Side-chain swaps in a minibinder against a bacterial isomerase

The target is bacterial 2-hydroxychromene-2-carboxylate isomerase: MSDRTTKRERDRERAPDNAASPITFYFDYISHNAYVAWHALRPIADRHEREVEATPVLFAALLDAHGSVGPAEIPAKTRWMIRDVARKAIDLGLPLAPPASHPFRPLVPLRATAWFDDRGERDLAVTALFAATWAHGLDVSDPAVVRQVLDEAGLDGEAAVRWSEQPEGKLRLRQDTEAAIARGVFGVPTMIADDRLFWGYDDLINLERYLRGDDPLERTELPSWRHVRPTAQRRR

The starting minibinder is: MKYWILATKLGVYATPAGKKDGKIKFRVFDFEKGELIPFREFLKIMLRPSPGAFWKLVEVDSEEELIEEMKKAKEEYEKRQ

The two are predicted to dock like this:
């Protein structure tokens, strides 16, 4: 019996009859865009009476599934991204500092986060570990750091880190990442509301348009593009 | 020592911006209360940013200098209203 699956189903059964499903927030701690999006999403969700379910996924696995490379491979793009995320953090009133390293290995903090089935506890874990990475510049690849951050947030960091090192914890992250890929997730952050996919901080404006009934795509039938093929070859 | 100062409509807060003596410090000073608050309370403030909130990184040599920087941040927030 999977305690994670059963607990998730029990939570749905307790919801009010008219409650909408939560907005699923797919993220990896390696993403500063996900850091700022996590905080920008909360007021949007609150205004529309939607809950948020944070689901950690492994960004490297999303890239591998699509034969992609990460943005850190292009120095000029990295310089632009730093300015872009800084504007967003300033607008939100969020601290932003360089991380201890980047890219870093996110496996322990991602797996440890999945231990917390209670949405309130998971929200605290996600907020604390994002802040540890992007505000405090701490090395969250280190299990001792992850344990301490979670403990200071009032959570059971020892249990979460221990579970993250077990086969069950490793499998959970893999399964959640594979399920996200099956839903069409190709990058982080991704917000899914009612099977509509919004990717990145900048797409949050469109998510809110959808939530308030103002999304033009809901009133328009799009022609199919599946017959459109690339005719250009980029590099060898 | 470096600190993040966050000025919000709820108050002004300071937290260390790194390690001290090789240890992670999660102390949060609340300027309005004149006392430390739990890190989890600071996380709640960060989760839902208020309009007009801002942060700044300062380096100070004493608690007195930190308090002065927090007072400046409070005055700056009030001017922006």
């Amino acid at each position: 019996m999977s305690d994670r699956t059963t607990k998730r189903e029990r939570d749905r059964e307790r919801a009010p009859d008219n409650a909408a499903s939560p907005i699923t927030f797919y993220f990896d701690y390696i993403s500063h865009n996900a850091y700022v999006a996590w905080h920008a999403l909360r007021p949007i969700a609150d205004r529309h009476e939607r809950e948020v379910e944070a689901t950690p996924v492994l960004f490297a696995a999303l890239l591998d599934a699509h034969g992609s490379v990460g943005p850190a491979e292009i120095p000029a793009k990295t310089r632009w991204m730093i300015r872009d995320v800084a504007r967003k953090a300033i607008d939100l009133g969020l601290p932003l500092a360089p991380p201890a390293s980047h890219p870093f290995r996110p496996l322990v903090p991602l797996r440890a986060t999945a231990w917390f089935d209670d949405r309130g506890e998971r929200d605290l874990a996600v907020t604390a570990l994002f802040a540890a990475t992007w505000a405090h510049g701490l090395d969250v690849s280190d299990p001792a750091v992850v344990r301490q951050v979670l403990d200071e947030a009032g959570l059971d960091g020892e249990a979460a880190v221990r579970w993250s090192e077990q086969p069950e914890g490793k499998l959970r992250l893999r399964q959640d990442t594979e399920a996200a890929i099956a839903r069409g997730v190709f990058g982080v952050p991704t917000m899914i509301a009612d099977d509509r996919l919004f990717w990145g901080y900048d797409d949050l404006i469109n998510l809110e348009r959808y939530l308030r009934g103002d999304d033009p795509l809901e009133r328009t039938e799009l022609p199919s593009w599946r017959h459109v093929r690339p005719t250009a070859q980029r590099r060898r | 020592m470096k600190y993040w100062i966050l000025a919000t409509k709820l108050g002004v807060y300071a937290t260390p911006a790194g390690k001290k003596d090789g240890k992670i410090k999660f102390r949060v000073f609340d300027f309005e209360k004149g006392e430390l608050i739990p890190f989890r309370e600071f996380l709640k403030i960060m989760l839902r940013p208020s309009p007009g909130a801002f942060w700044k990184l300062v380096e100070v040599d004493s608690e007195e200098e930190l308090i002065e920087e927090m007072k400046k941040a409070k005055e700056e927030y009030e001017k922006r209203q």

All structures and changes in binding described here are computed, not measured.

(1) With isoleucine in place of binder Trp4 and glutamate in place of Arg48, the modelled complex seems more loosely bound. On strand 1, isoleucine keeps target Pro95 but loses Leu96 and a hydrogen bond to the Ala135 backbone. On helix 1, glutamate forfeits the salt bridge to target Asp46. Either swap could be responsible, and the starting design remains the parent, the best so far.

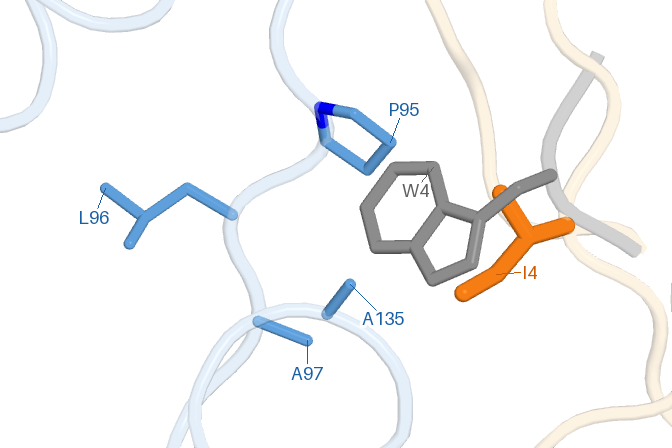
Isoleucine (orange) in place of binder Trp4 (gray), with target Pro95, Leu96 and Ala135 (blue). Each close-up shows one of several predicted models, with close polar atoms joined by dashes; the text follows the consensus of the predictions, so the two can differ.

(2) The swap is threonine in place of binder Leu47, and the predicted effect on binding is destabilizing. Leucine reaches from helix 1 to target Trp38 and Arg42, whereas threonine meets only Thr127, probably being too short to cover that surface. Leucine stays.

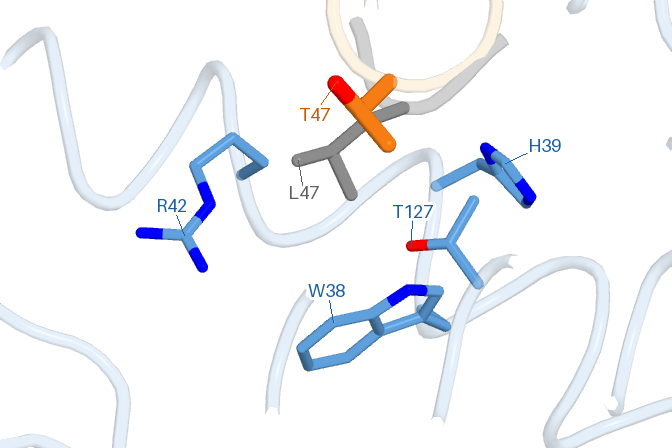
Threonine in place of binder Leu47, with target Trp38, Arg42 and Thr127.

(3) For proline in place of binder Ala17 and serine in place of Ala53, the prediction is better binding. Position 17, on strand 2, still only grazes target His136, while the loop serine brushes Leu92 as well as Gly93. The benefit may be indirect: binder Ile24 gains target Val149, and binder Phe26 gains target His136 and a backbone hydrogen bond to Glu152. Both swaps are carried forward.

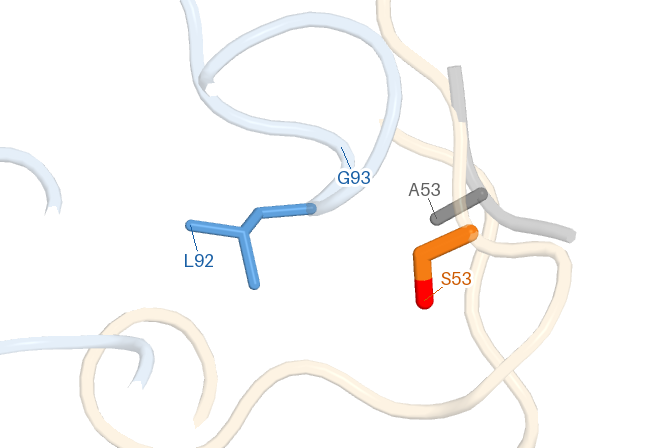
Serine in place of binder Ala53, with target Leu92 and Gly93.

(4) Against the parent, a design with histidine in place of binder Arg40, aspartate in place of Leu47 and tryptophan in place of Arg48 ranks far lower for predicted binding. The original helix 1 residues engage target Ala153, Trp38, Arg42 and Asp46. No reliable arrangement emerges for the new complex, so the cause is unresolved, and the swaps are dropped.

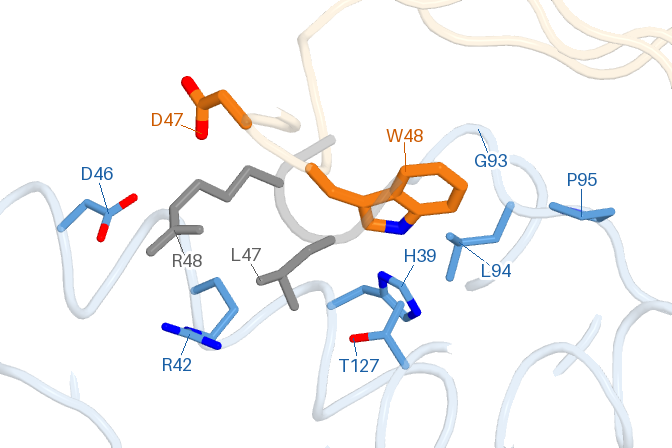
Tryptophan in place of binder Arg48 and aspartate in place of Leu47, overlaid on the parent's pose near target His39, Arg42 and Asp46.

(5) Glutamine in place of binder Ser50 is predicted to strengthen binding. Neither loop residue makes lasting contact with the target, so the contacts do not explain the gain. This design becomes the parent.

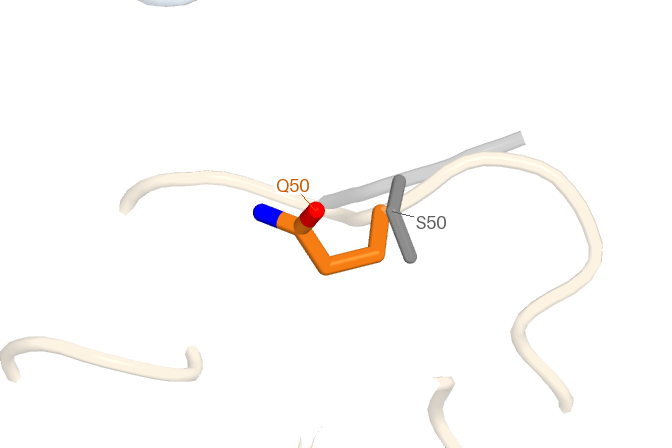
Glutamine in place of binder Ser50, with no target residue near enough to draw.

(6) With phenylalanine in place of binder Pro49, the modelled complex seems far more loosely bound. The loop proline rests on target His39, but the new ring only skims Pro43 and Leu92. Binder helix 1 also loses contacts with target Ala131, His39 and Asp46. In this setting the ring apparently offers little in return, and the parent stands.

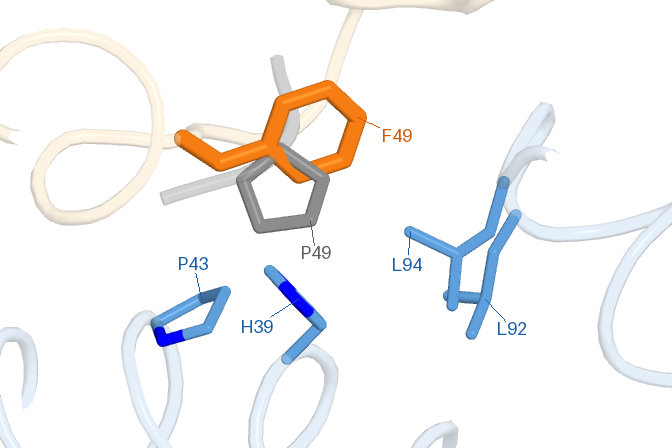
Phenylalanine in place of binder Pro49, with target His39, Pro43 and Leu92.

(7) The swap is phenylalanine in place of binder Leu43, and the computed effect on binding is strongly destabilizing. This helix 1 leucine sits against target Leu124, Thr127, Ala128 and Ala153, of which phenylalanine keeps only Thr127 and Ala128. Neighbouring hydrogen bonds to target Glu152 and His39 also disappear, suggesting that the rigid ring fits poorly. Leucine is retained.

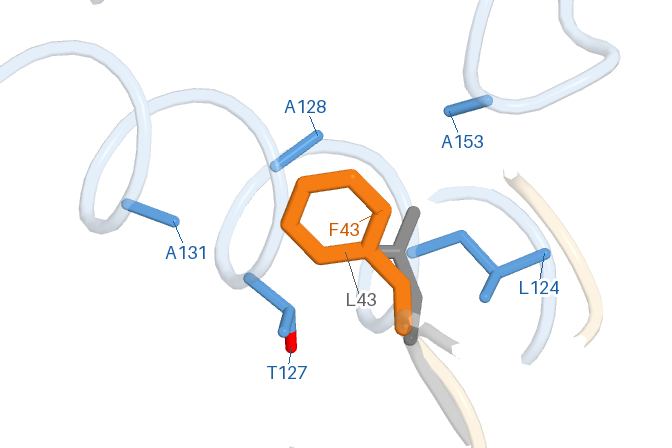
Phenylalanine in place of binder Leu43, with target Leu124, Thr127, Ala128 and Ala153.

(8) For lysine in place of binder Gly18, the expectation is worse binding. Marginal contact from strand 2 shifts from target His136 and Leu138 to His136 and Gly137, which hardly explains the loss. Glycine stays.

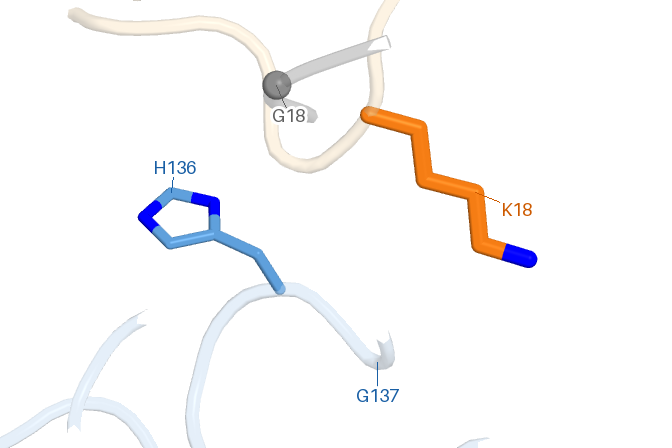
Lysine in place of binder Gly18, with target His136 and Gly137.

(9) Compared with the parent, a design with lysine in place of binder Arg40 and glutamine in place of Leu43 ranks far lower for predicted binding. Both original residues lie against target Leu124 and Ala153, and the altered binder cannot be placed with confidence. A polar amide may suit this largely nonpolar patch poorly, though its effect is not isolated. Neither swap is kept.

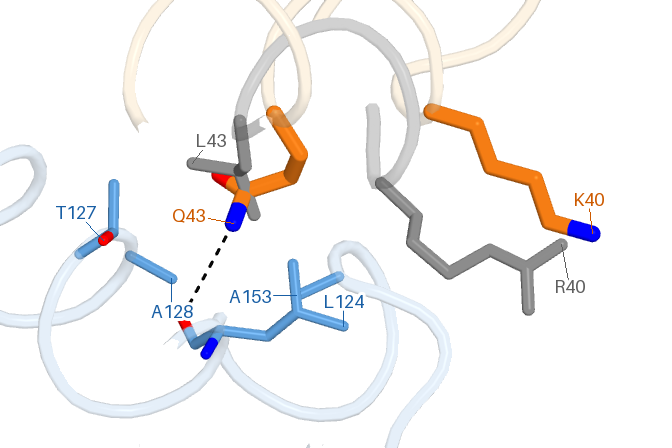
Glutamine in place of binder Leu43 and lysine in place of Arg40, with target Leu124, Thr127 and Ala153.

(10) Valine in place of binder Ile24, with methionine in place of Leu43, is predicted to weaken binding greatly. On strand 3, valine preserves the contacts with target Leu138, Val145, Gln148 and Val149. Methionine gains target Ala131 but, like phenylalanine, loses Leu124 and Ala153, making it the likelier, though unproven, cause. The parent is unchanged.

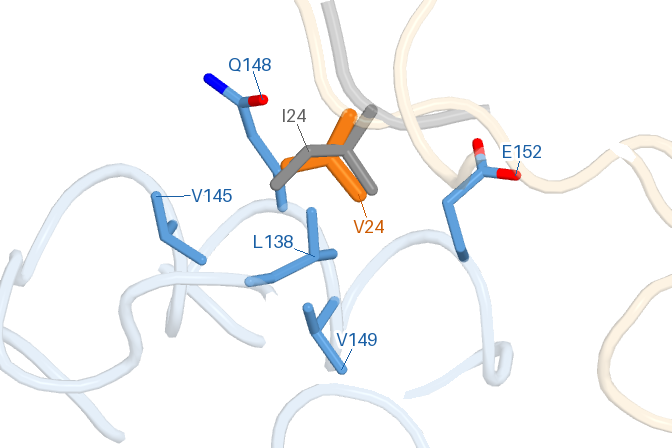
Valine in place of binder Ile24, with target Leu138, Val145, Gln148 and Val149.

(11) With serine in place of binder Ile24, valine in place of Leu47 and isoleucine in place of Pro49, the modelled complex seems much more loosely bound. The original residues touch target Val145, Trp38 and His39, respectively, among others. No dependable pose is found; shrinking two hydrophobic side chains may remove too much packing. All three swaps are discarded.

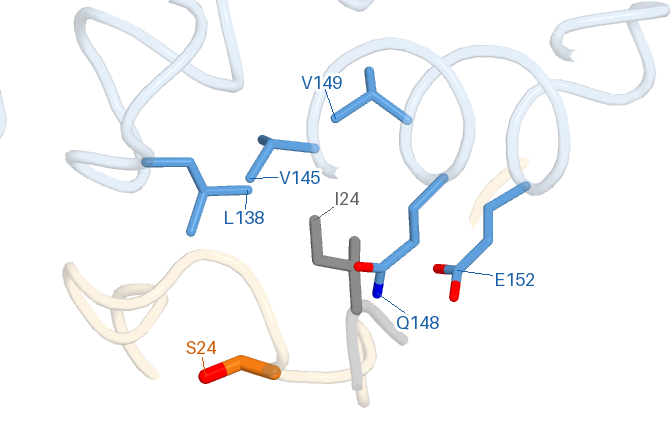
Serine in place of binder Ile24, with target Leu138, Val145 and Gln148.

(12) The swap is glutamate in place of binder Pro49, and the predicted effect on binding is strongly destabilizing. Glutamate leaves target His39 for Pro43 and a salt bridge with Arg47. Meanwhile, binder Met46 loses target Pro95 and Ala131, and binder Leu47 its hydrogen bond to target His39. The new charge pair apparently cannot repay these losses, so proline stays.

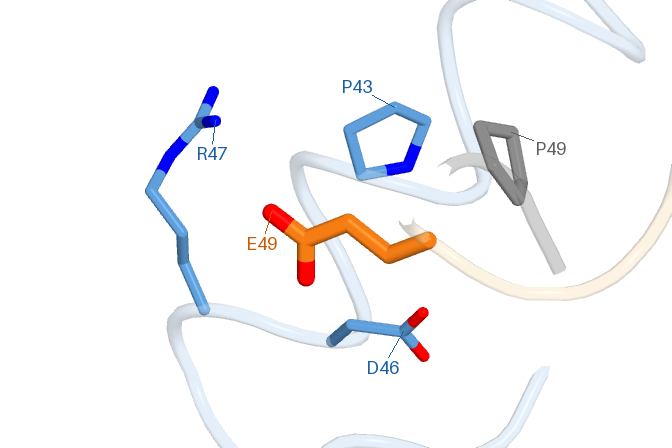
Glutamate in place of binder Pro49, with the parent overlaid on the new pose near target Pro43, Asp46 and Arg47.

(13) For phenylalanine in place of binder Arg40 and arginine in place of Leu47, the prediction is far worse binding. Phenylalanine keeps target Ala153 but loses Leu124. Arginine exchanges packing against target Trp38 and Arg42 for glancing contacts, perhaps because Arg42 repels it. Farther away, binder Trp4 loses target Pro95 and Ala135. Neither swap is adopted.

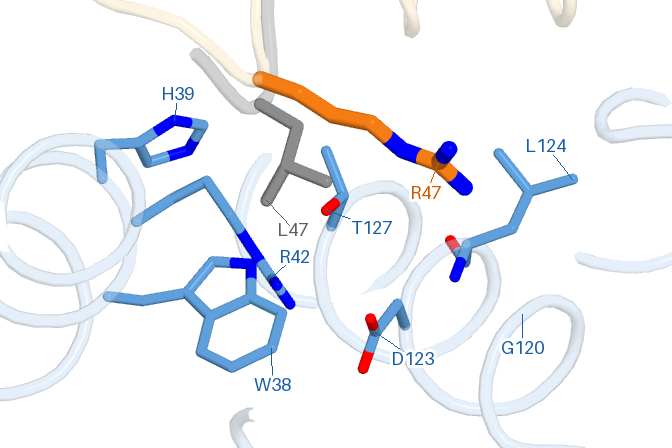
Arginine in place of binder Leu47, with target Trp38, His39, Arg42 and Thr127.

(14) Set against the parent, the design with alanine in place of binder Trp55 ranks higher for predicted binding. This strand 5 position gives up packing and a hydrogen bond at target Gly93 but retains Leu94 and Pro95. Binder Leu6, Pro16 and Met46 gain contacts with target Pro95, His136 and Tyr35, respectively, so removing bulk may let the binder settle closer. Alanine is carried forward.

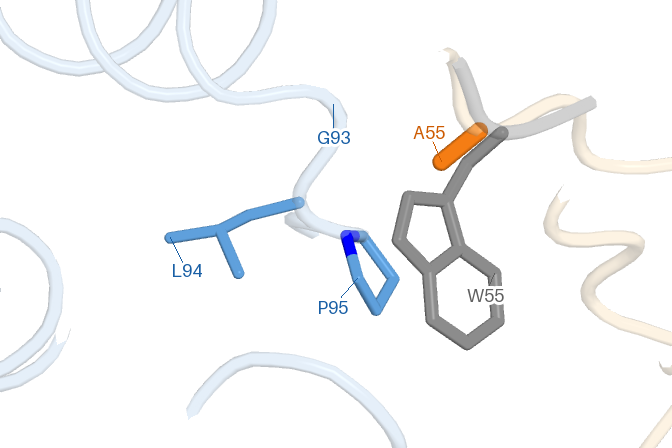
Alanine in place of binder Trp55, with target Gly93, Leu94 and Pro95.

(15) Glutamine in place of binder Trp4, serine in place of Pro16 and phenylalanine in place of Pro49 are together predicted to strengthen binding. Glutamine, whose amide can both donate and accept hydrogen bonds, keeps the bond to the target backbone at Ala135 and adds one at Leu96. Serine, on strand 2, loses a backbone hydrogen bond to target His136. Phenylalanine now covers target Gly93 and Leu94 along with His39 and Leu92, leaving Pro43. Since the same swap fares badly in design 6, its fit seems to depend on its surroundings. All three enter the parent, with none individually credited.

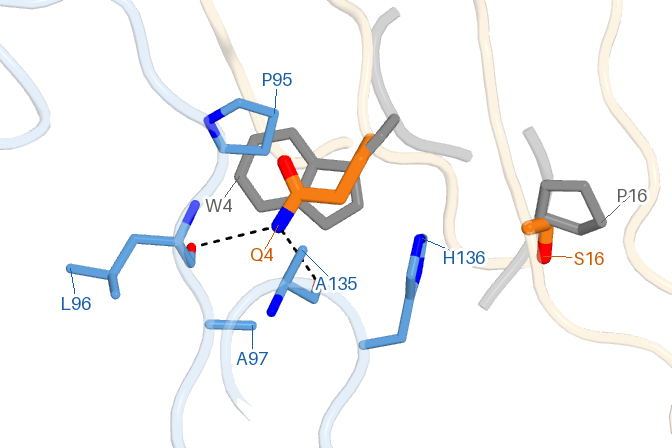
Glutamine in place of binder Trp4 and serine in place of Pro16, with target Pro95, Leu96, Ala135 and His136.

(16) With tryptophan in place of binder Phe49, the modelled complex seems about as tightly bound. Both rings cover target His39, Leu92, Gly93 and Leu94. An added hydrogen bond to the target's Gly93 backbone may be offset by losses elsewhere, including that of binder Leu43 against target Leu124. Phenylalanine stays.

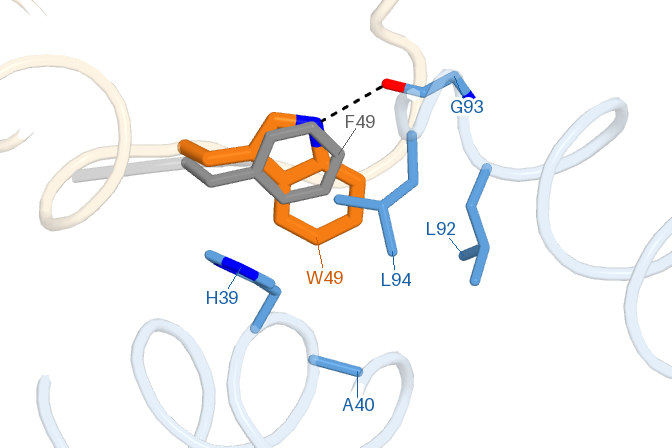
Tryptophan in place of binder Phe49, with target His39, Leu92, Gly93 and Leu94.

(17) The swap is methionine in place of binder Phe54, and the computed effect on binding is roughly neutral. Either strand 5 residue merely brushes target Gly93, which probably explains the tolerance. Binder Phe39 gains target Ala128 without evident benefit, and the parent stands.

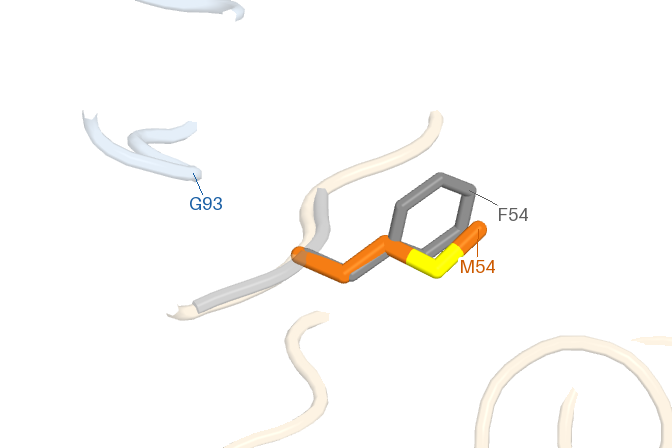
Methionine in place of binder Phe54, with target Gly93.

Design 15 is the best overall, with a confidently modelled interface and far better predicted binding than the start. It carries Gln4, Ser16, Pro17, Phe49, Gln50, Ser53 and Ala55: MKYQILATKLGVYATSPGKKDGKIKFRVFDFEKGELIPFREFLKIMLRFQPGSFAKLVEVDSEEELIEEMKKAKEEYEKRQ

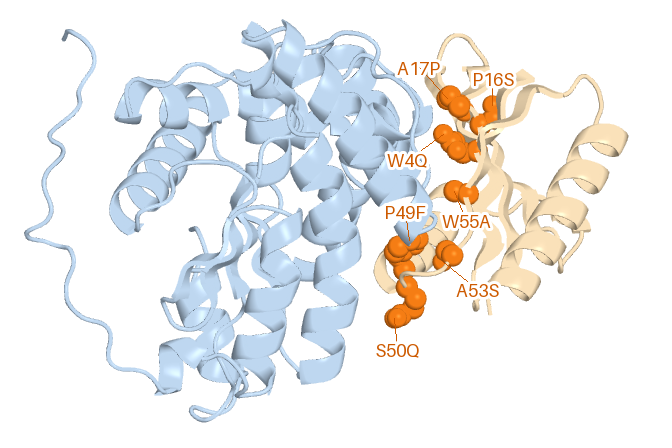
The final complex, with the target pale blue, the binder pale orange and side chains that differ from the start as orange spheres.

Against this target, the predictions favor leucine at binder positions 43 and 47, the first fitted to target Leu124, Thr127, Ala128 and Ala153, the second lying along target Arg42. Hydrophobic binder Ile24 and Phe26 cover the target helix from Val145 to Glu152 and add backbone hydrogen bonds, although Phe26 is never varied. Along the target stretch from Leu92 to Leu96, the favored combination is a small residue at binder position 55, a hydrogen-bonding amide at 4 and an aromatic ring at 49, the last two supported only in combination with other swaps. The predictions disfavor reshaping binder Leu43, shortening or charging Leu47, placing lysine at 18, and gaining a salt bridge at 49 at the expense of neighbouring packing.